The binder covers a surface made of a helix, exposed strand residues and the C-terminal tail of its target, a ribosomal protein eL8/eL30/eS12/Gadd45 domain-containing protein from Bacillota. The binder is a nanobody, numbered sequentially along its chain rather than by an antibody scheme. Every structure and binding outcome here is computed, not measured.

Target sequence: MSKRDKVLSLIGLAMKAGKCVSGETMTESETKSGKAKFVIVAGDASENTKKKFGDMCKFYKVPFCFYGDKDTLGHAMGKEFRASLAILDEGFADGIQRELKNREDIA

Starting nanobody: EVQVVESGGGLVQPGGSLRLSCAASGFTFNSDFVIIGWYRQAPGNQHERVAIILANGDTKYPDSVKGRFTISRDNAKNTGYLQMNSLKSEDTAVYYCAAKDWIGGPDPYWGQGTQVTVSS

In silico complex, binder last:
Amino acid sequence: MSKRDKVLSLIGLAMKAGKCVSGETMTESETKSGKAKFVIVAGDASENTKKKFGDMCKFYKVPFCFYGDKDTLGHAMGKEFRASLAILDEGFADGIQRELKNREDIA
Amino acid sequence: EVQVVESGGGLVQPGGSLRLSCAASGFTFNSDFVIIGWYRQAPGNQHERVAIILANGDTKYPDSVKGRFTISRDNAKNTGYLQMNSLKSEDTAVYYCAAKDWIGGPDPYWGQGTQVTVSS
Repeated sequence: MSKRDKVLSLIGLAMKAGKCVSGETMTESETKSGKAKFVIVAGDASENTKKKFGDMCKFYKVPFCFYGDKDTLGHAMGKEFRASLAILDEGFADGIQRELKNREDIA
Repeated sequence: EVQVVESGGGLVQPGGSLRLSCAASGFTFNSDFVIIGWYRQAPGNQHERVAIILANGDTKYPDSVKGRFTISRDNAKNTGYLQMNSLKSEDTAVYYCAAKDWIGGPDPYWGQGTQVTVSS
């Protein structure tokens, strides 16, 4: 627990609070509807998936990042592999973005 | 195309100073999620991170350079910097800039390196 990933922890808390959806269809739907406040795409998602969500989030002006991998994102939410997810709450979205700004892992 | 390019290396005497630059093109530092690091590698050694500036503005240095090296950035100029003071012969290495934007993609961008030689 001393090396717990705070971004993954916040994703898990958002899921438990009913403020997170996952999967390509739901993430896309919530991004287009304006309910998504932050989108996360797995670092090992396919190039097509990364381009799709990157372009979509830029068009709809939803903040997003590439983070983790499908396995770790899925486990953070109590699910199997997940290539994408949307955070539906500004508080959780702000918290996640703040934790990303604290990260020092480049390589 | 995205790239970062280092400049400012050269030959300097012990006790001298150099300022390295890391210029980004095709990649902007106007994102609040950009991280910049400086690494070095001397012949026969593994590479070592000598400075990092986080997206929140915090900086970190290993003990070997703390107090002598200062990392900074100018987001308007799309450029990172490494000020190296009180240089020692053991600072001789090729210095590399790396930049990552959490919003721009999963992988960092590395420069080609600039040689710093500290010799009397």

Each trial makes substitutions in the baseline, the best nanobody design so far.

What follows from D32Y, L54I and N56D together? In CDR1, D32 grazes target K101. In CDR2, L54 rests against target N102 and E104, while N56 pairs its backbone with target K101 and hydrogen-bonds to target N102. Predicted affinity decreases sharply, and the variant cannot be placed reliably. A new negative charge near the acidic tail may be unwelcome, but any of the substitutions could be responsible.

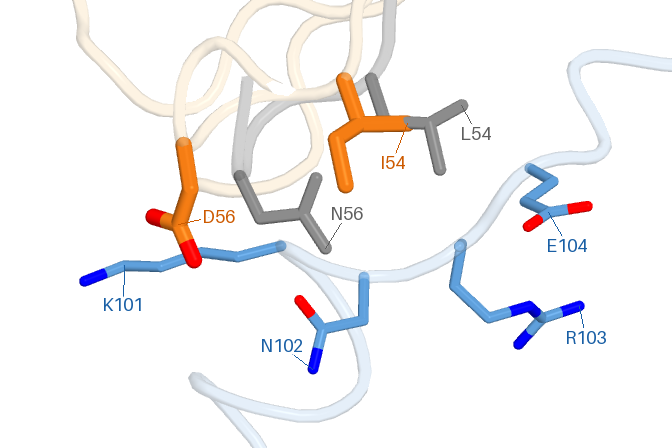
L54I and N56D near target K101, N102 and E104, with old side chains gray, new ones orange and target residues blue. Each close-up shows one of several predicted models, with close polar atoms joined by dashes; only those that persist from model to model count as bonds in the text.

How does the design respond to A55Q and N56Y, at CDR2 positions that both lie against target K101? It becomes a far poorer predicted binder, with no dependable binding orientation. The larger side chains may not fit where the backbones approach so closely.

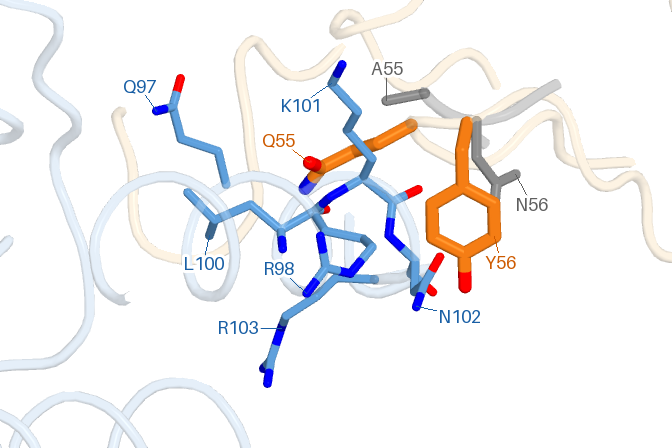
A55Q and N56Y near target K101 and N102, with the variant laid onto the earlier design's pose.

What happens with D32Q, W102Y and I103M? D32 only brushes target K101. In CDR3, W102 pairs its backbone with target F66 and lies against target Y67, L100, R103 and D105, while I103 meets target F64. The modelled interface improves, and this becomes the baseline. Q32 hydrogen-bonds to target K101, Y102 keeps the backbone pairing and hydrogen-bonds to target D105, and M103 still covers target F64. Binder F33 also reaches target F38. Glutamine's longer reach and tyrosine's hydroxyl may both help, though neither is tested alone.

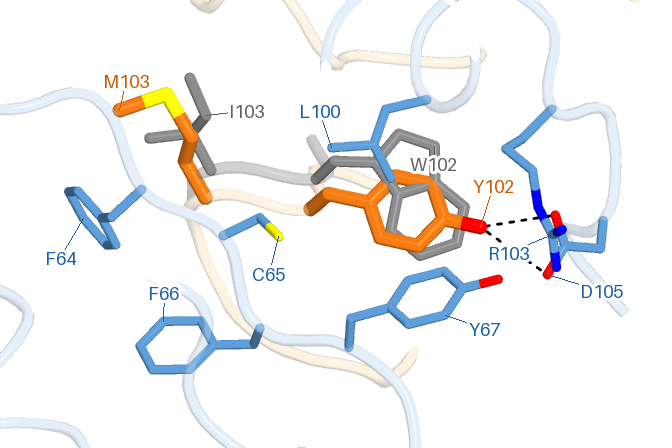
W102Y and I103M beside target F64, F66, Y67 and D105.

G104 in CDR3 makes only glancing contact with target F66, so what does G104K do? The variant is predicted to bind more tightly, and K104 is carried forward. Lysine touches target F66 just as lightly, so the contacts do not explain the gain. Replacing flexible glycine may steady the loop.

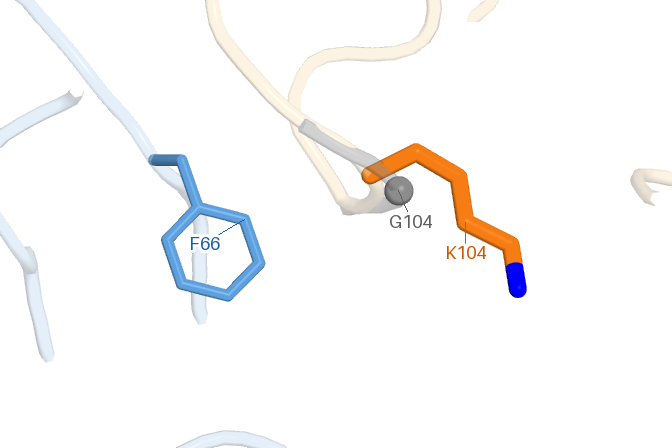
G104K beside target F66.

Its neighbour G105 also skims target F66. How does G105L fare? Predicted affinity decreases greatly, so glycine stays. L105 reaches target K50 and binder Q32 gains a hydrogen bond to target K101, but binder K100 loses its contact with target I106. The branched, hydrophobic side chain may draw CDR3 into a less suitable position.

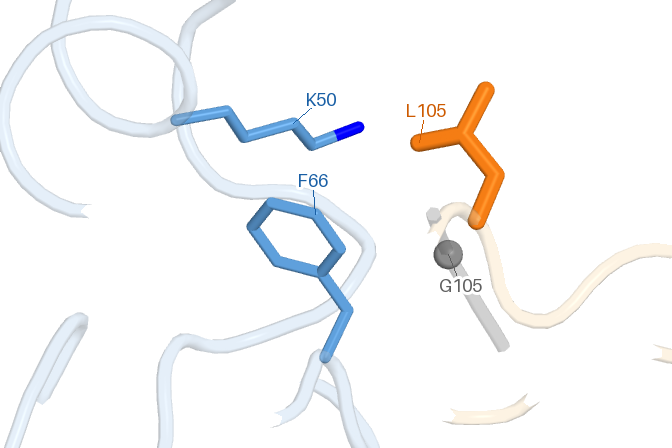
G105L with target K50 and F66.

What comes of combining I52L, N56S and G105A? I52 in CDR2 sits against target E104 and I106, N56 bonds to target K101 and N102, and G105 grazes target F66. The modelled interface deteriorates severely. The new residues keep those contacts, yet framework R49 loses its salt bridge and hydrogen bond to target E104, and binder Y102 leaves target L100. Small changes in shape may shift the whole binder enough to break contacts elsewhere.

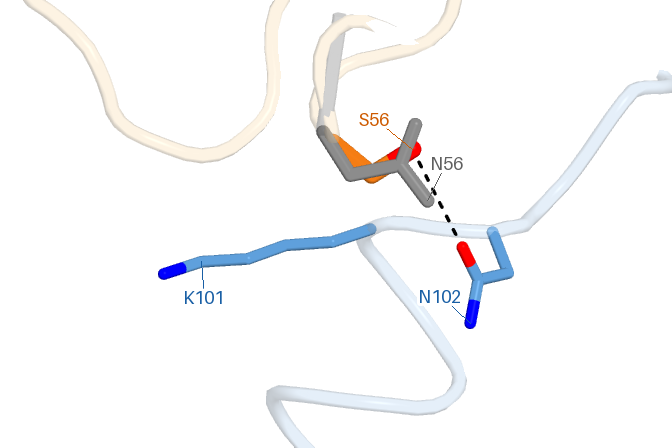
N56S beside target K101 and N102.

Does P108A matter, given that this CDR3 proline rests on target I106? Predicted affinity is essentially unchanged, and the baseline keeps proline. Alanine also contacts target I106, which suggests that a small nonpolar side chain suffices without proline's ring.

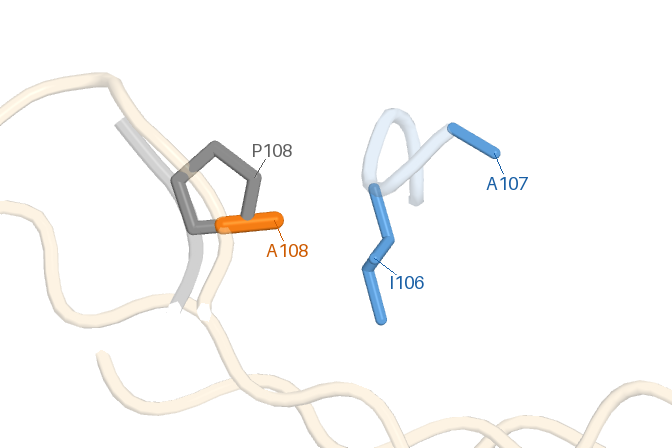
P108A near target I106 and A107.

I35 in CDR1 lies against target R103 and I106. What is the effect of I35D? The variant is predicted to bind far more weakly, and its position on the target is uncertain. Although aspartate could in principle pair with the arginine, it probably removes hydrophobic cover from target I106 and puts a charge where water has little access.

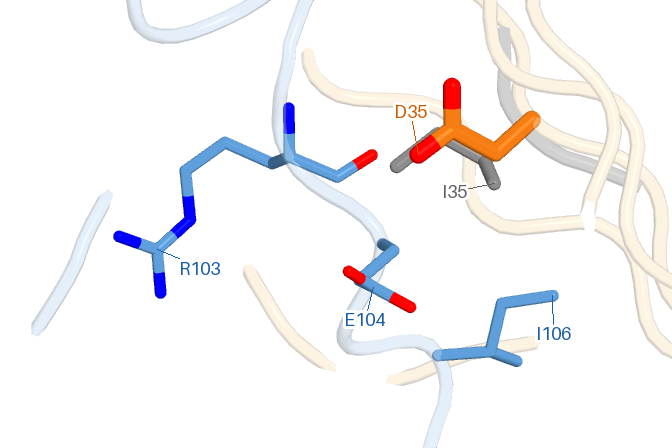
I35D near target R103, E104 and I106, with the variant laid onto the earlier design's pose.

How do K100L and G105Q work out in CDR3? Binder K100 forms a salt bridge with target D105, hydrogen-bonds to its backbone and touches target I106, while G105 brushes target F66. The result is a better predicted binder and the new baseline. Binder L100 keeps only the contact with target I106, and Q105 hardly engages target F66. Binder Y102 loses its bond to target D105, but A55 gains a backbone bond with target K101 and P106 meets target Y67. Leucine may suit the target isoleucine well enough to offset the lost salt bridge, although glutamine could also contribute.

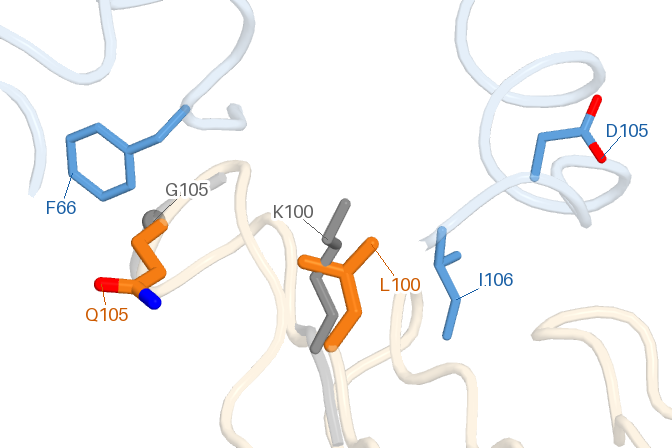
K100L and G105Q with target F66, D105 and I106.

What do F33Y and N56P bring? F33 in CDR1 nestles among target F38, C65, Q97, L100 and K101, and N56 bonds to target K101 and N102. A large decrease in predicted affinity follows. Y33 finds no lasting contact, and P56 touches target K101 without the hydrogen bonds. Proline has no backbone NH to donate, and tyrosine's hydroxyl may fit poorly in a largely nonpolar pocket, so either could be at fault.

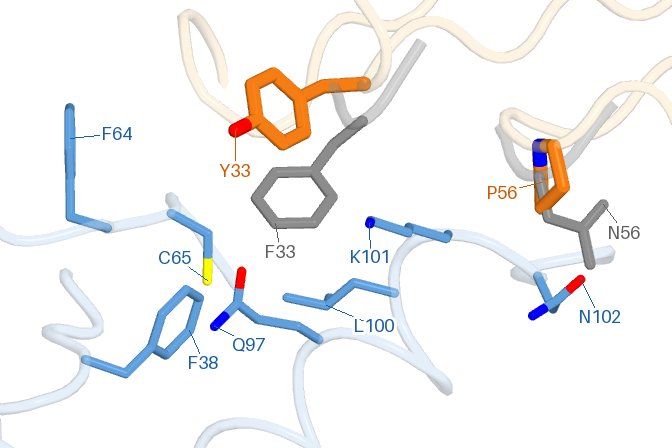
F33Y and N56P with target F38, L100, K101 and N102.

Neither D58 nor T59 in CDR2 contacts the target consistently. What happens with D58N and T59I? Predicted affinity increases, and both join the baseline. N58 just reaches target N102, I59 stays out of steady contact, and binder N56 adds a hydrogen bond to the backbone of target K101. The benefit may be indirect, arising from a better-set loop or from less negative charge near the acidic tail.

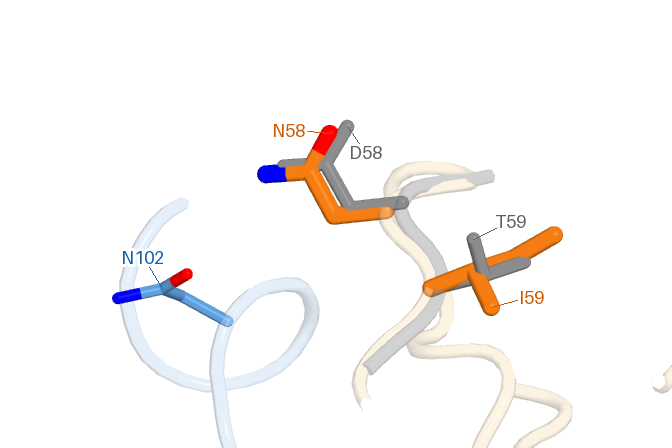
D58N and T59I near target N102.

How does the interface take F33R with Y102M? F33 occupies the pocket by target F38, while Y102 pairs with the backbone of target F66, lies against target Y67 and L100, and bonds to target R103. This is a much poorer predicted binder, for which no trustworthy complex emerges. Losing both rings probably removes important packing, and arginine would bring a charge into nonpolar surroundings.

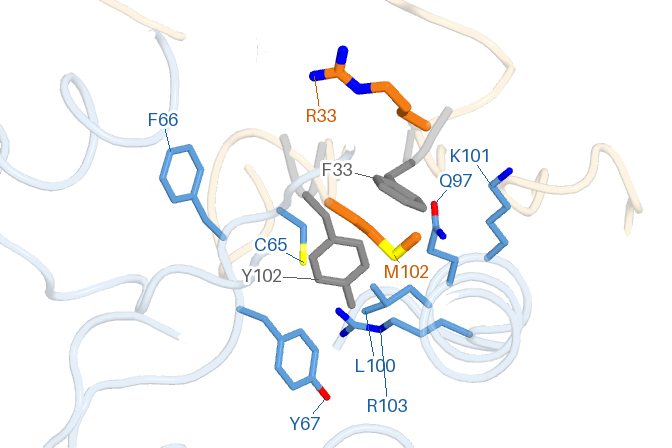
F33R and Y102M with target F66, Y67, L100 and R103.

What if F33Y is paired with L100R, changing the pocket phenylalanine and the binder leucine that touches target I106? The modelled interface deteriorates greatly. Y33 hydrogen-bonds to target Q97 but no longer reaches target F38 or C65. R100 bonds to the backbone of target D105 and I106, yet lies near the positive charge of target R103. Poorer pocket filling, repulsion or both may outweigh the new bonds.

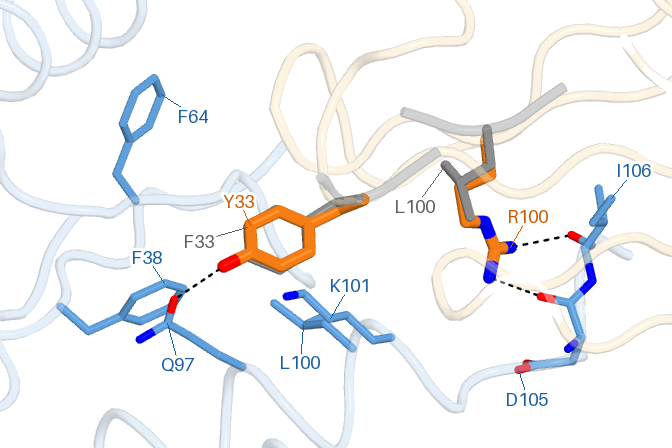
F33Y and L100R with target F38, Q97, D105 and I106.

Q32 hydrogen-bonds to target K101, next to F33 in its pocket. Where do Q32E and F33V lead? The design is predicted to bind much more weakly. E32 scarcely meets target K101 despite their opposite charges, V33 has no stable contact, and binder Y102 loses its contact with target Y67 and its bond to target R103. Valine is probably too short for the pocket, though its effect cannot be separated from that of glutamate.

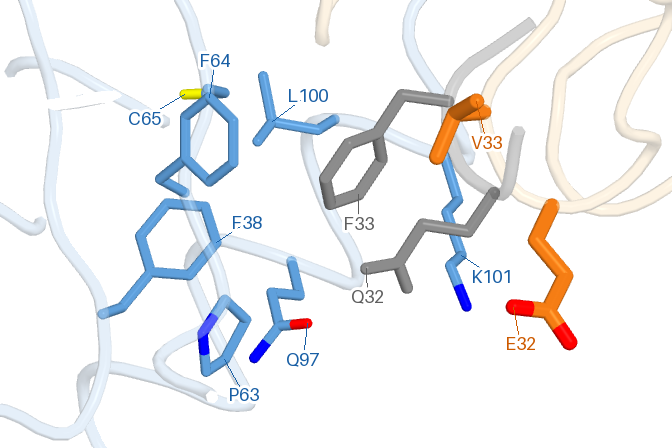
Q32E and F33V near target F38, C65, L100 and K101.

What results from L100K and K104G, which restore starting residues where binder L100 touches target I106 and K104 skims target F66? Predicted affinity decreases steeply. Both local contacts persist and binder Y102 regains its bond to target D105, but R49 loses its bond to the backbone of target E104 and P106 leaves target Y67. This fits the idea that these positions help to shape CDR3.

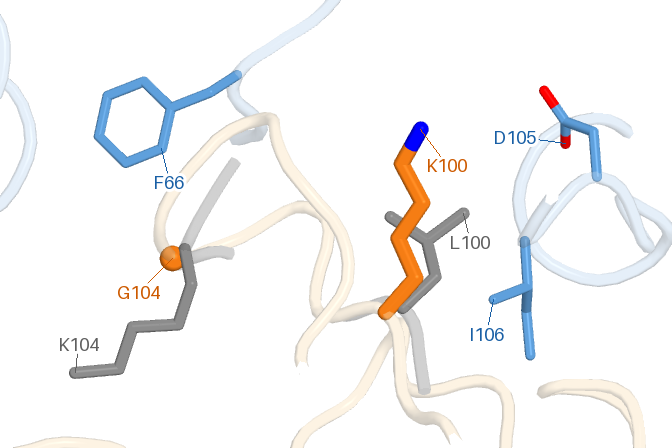
L100K and K104G with target F66, D105 and I106.

And K104I alone, replacing the lysine that lightly touches target F66? The variant is about as good a predicted binder as the baseline, which retains K104. Isoleucine makes the same faint contact. Since a charged and a hydrophobic residue perform alike, having a side chain here probably matters more than its charge.

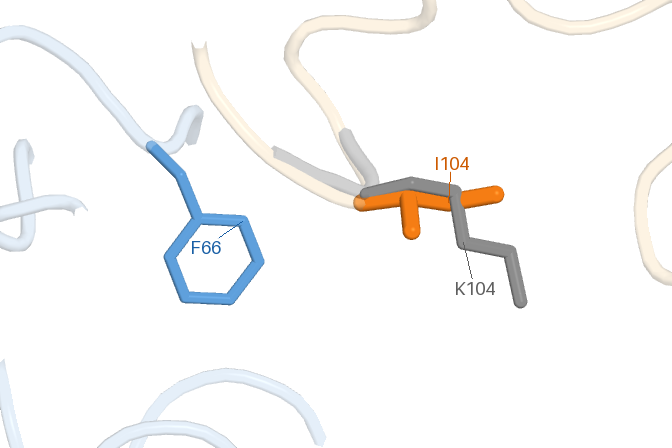
K104I beside target F66.

What is the effect of Q32D and Y102W, returning to the starting residues where Q32 bonds to target K101 and Y102 to target R103? The variant is predicted to bind more weakly. D32 only grazes target K101. W102 keeps the backbone pairing and packing, but bonds to the backbone of target L100 instead of to target R103. Because binder M103 is unchanged, the loss suggests that Q32, Y102 or both are useful in their own right.

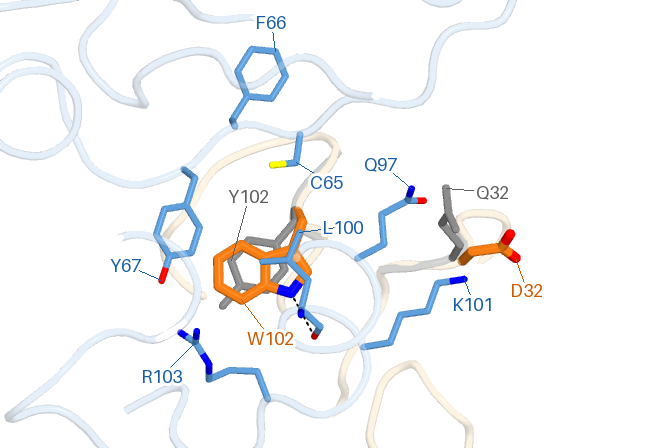
Q32D and Y102W with target F66, L100, K101 and R103.

How do A55E and Y102M fare, given that A55 pairs its backbone with target K101 and Y102 lies among target Y67, L100 and R103? The outcome is a far poorer predicted binder with no reliable placement. Methionine may be unable to replace the flat ring, and glutamate may crowd the close approach of CDR2, but neither effect is isolated.

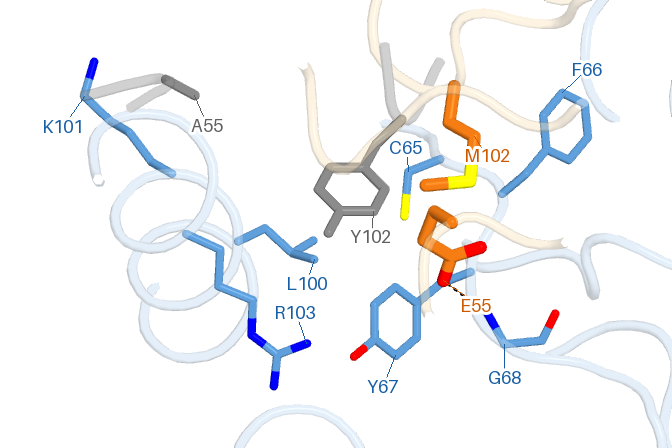
A55E and Y102M with target Y67, L100, K101 and R103.

The best design overall carries D32Q, D58N, T59I, K100L, W102Y, I103M, G104K and G105Q. It is a far better predicted binder than the starting nanobody, and its interface is modelled with confidence.

Final nanobody: EVQVVESGGGLVQPGGSLRLSCAASGFTFNSQFVIIGWYRQAPGNQHERVAIILANGNIKYPDSVKGRFTISRDNAKNTGYLQMNSLKSEDTAVYYCAALDYMKQPDPYWGQGTQVTVSS

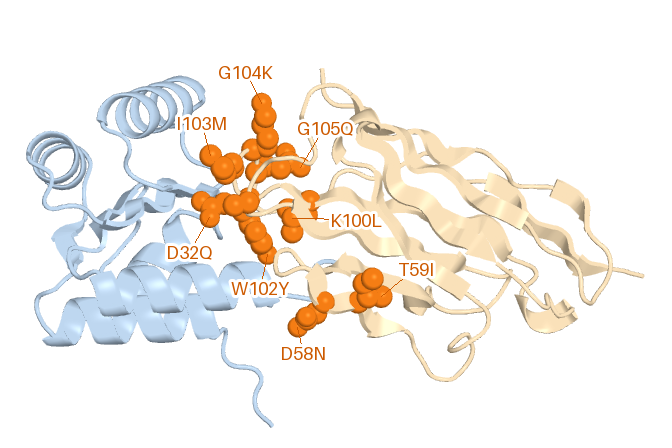
The final complex, with the target pale blue, the binder pale orange and side chains that differ from the start as orange spheres.

Against this target, the predictions favor aromatic anchors: phenylalanine at binder position 33, in the pocket by target F38, C65 and L100, and tyrosine at 102, with its backbone paired to target F66. Binder M103 and P106 extend the cover over target F64, F66 and Y67. At the end of the target helix, K101 is held by a neutral Q32 and by the backbones of compact A55 and N56 in the binder.

Along the tail, the predictions favor nonpolar side chains at binder positions 35, 52, 100 and 108 around target I106, with positive R49 and K60 pairing with target E104. Lysine or isoleucine serves at binder position 104, and proline or alanine at 108. Binder N58 with I59, and Q105 with L100, are favored as pairs.

The clearest things to avoid in the binder, each predicted to be costly alone, are aspartate at 35 and leucine at 105. Every combination that replaces F33, A55 or N56, or puts methionine at 102, is also predicted to bind far more weakly, although those trials cannot assign the loss to a single substitution.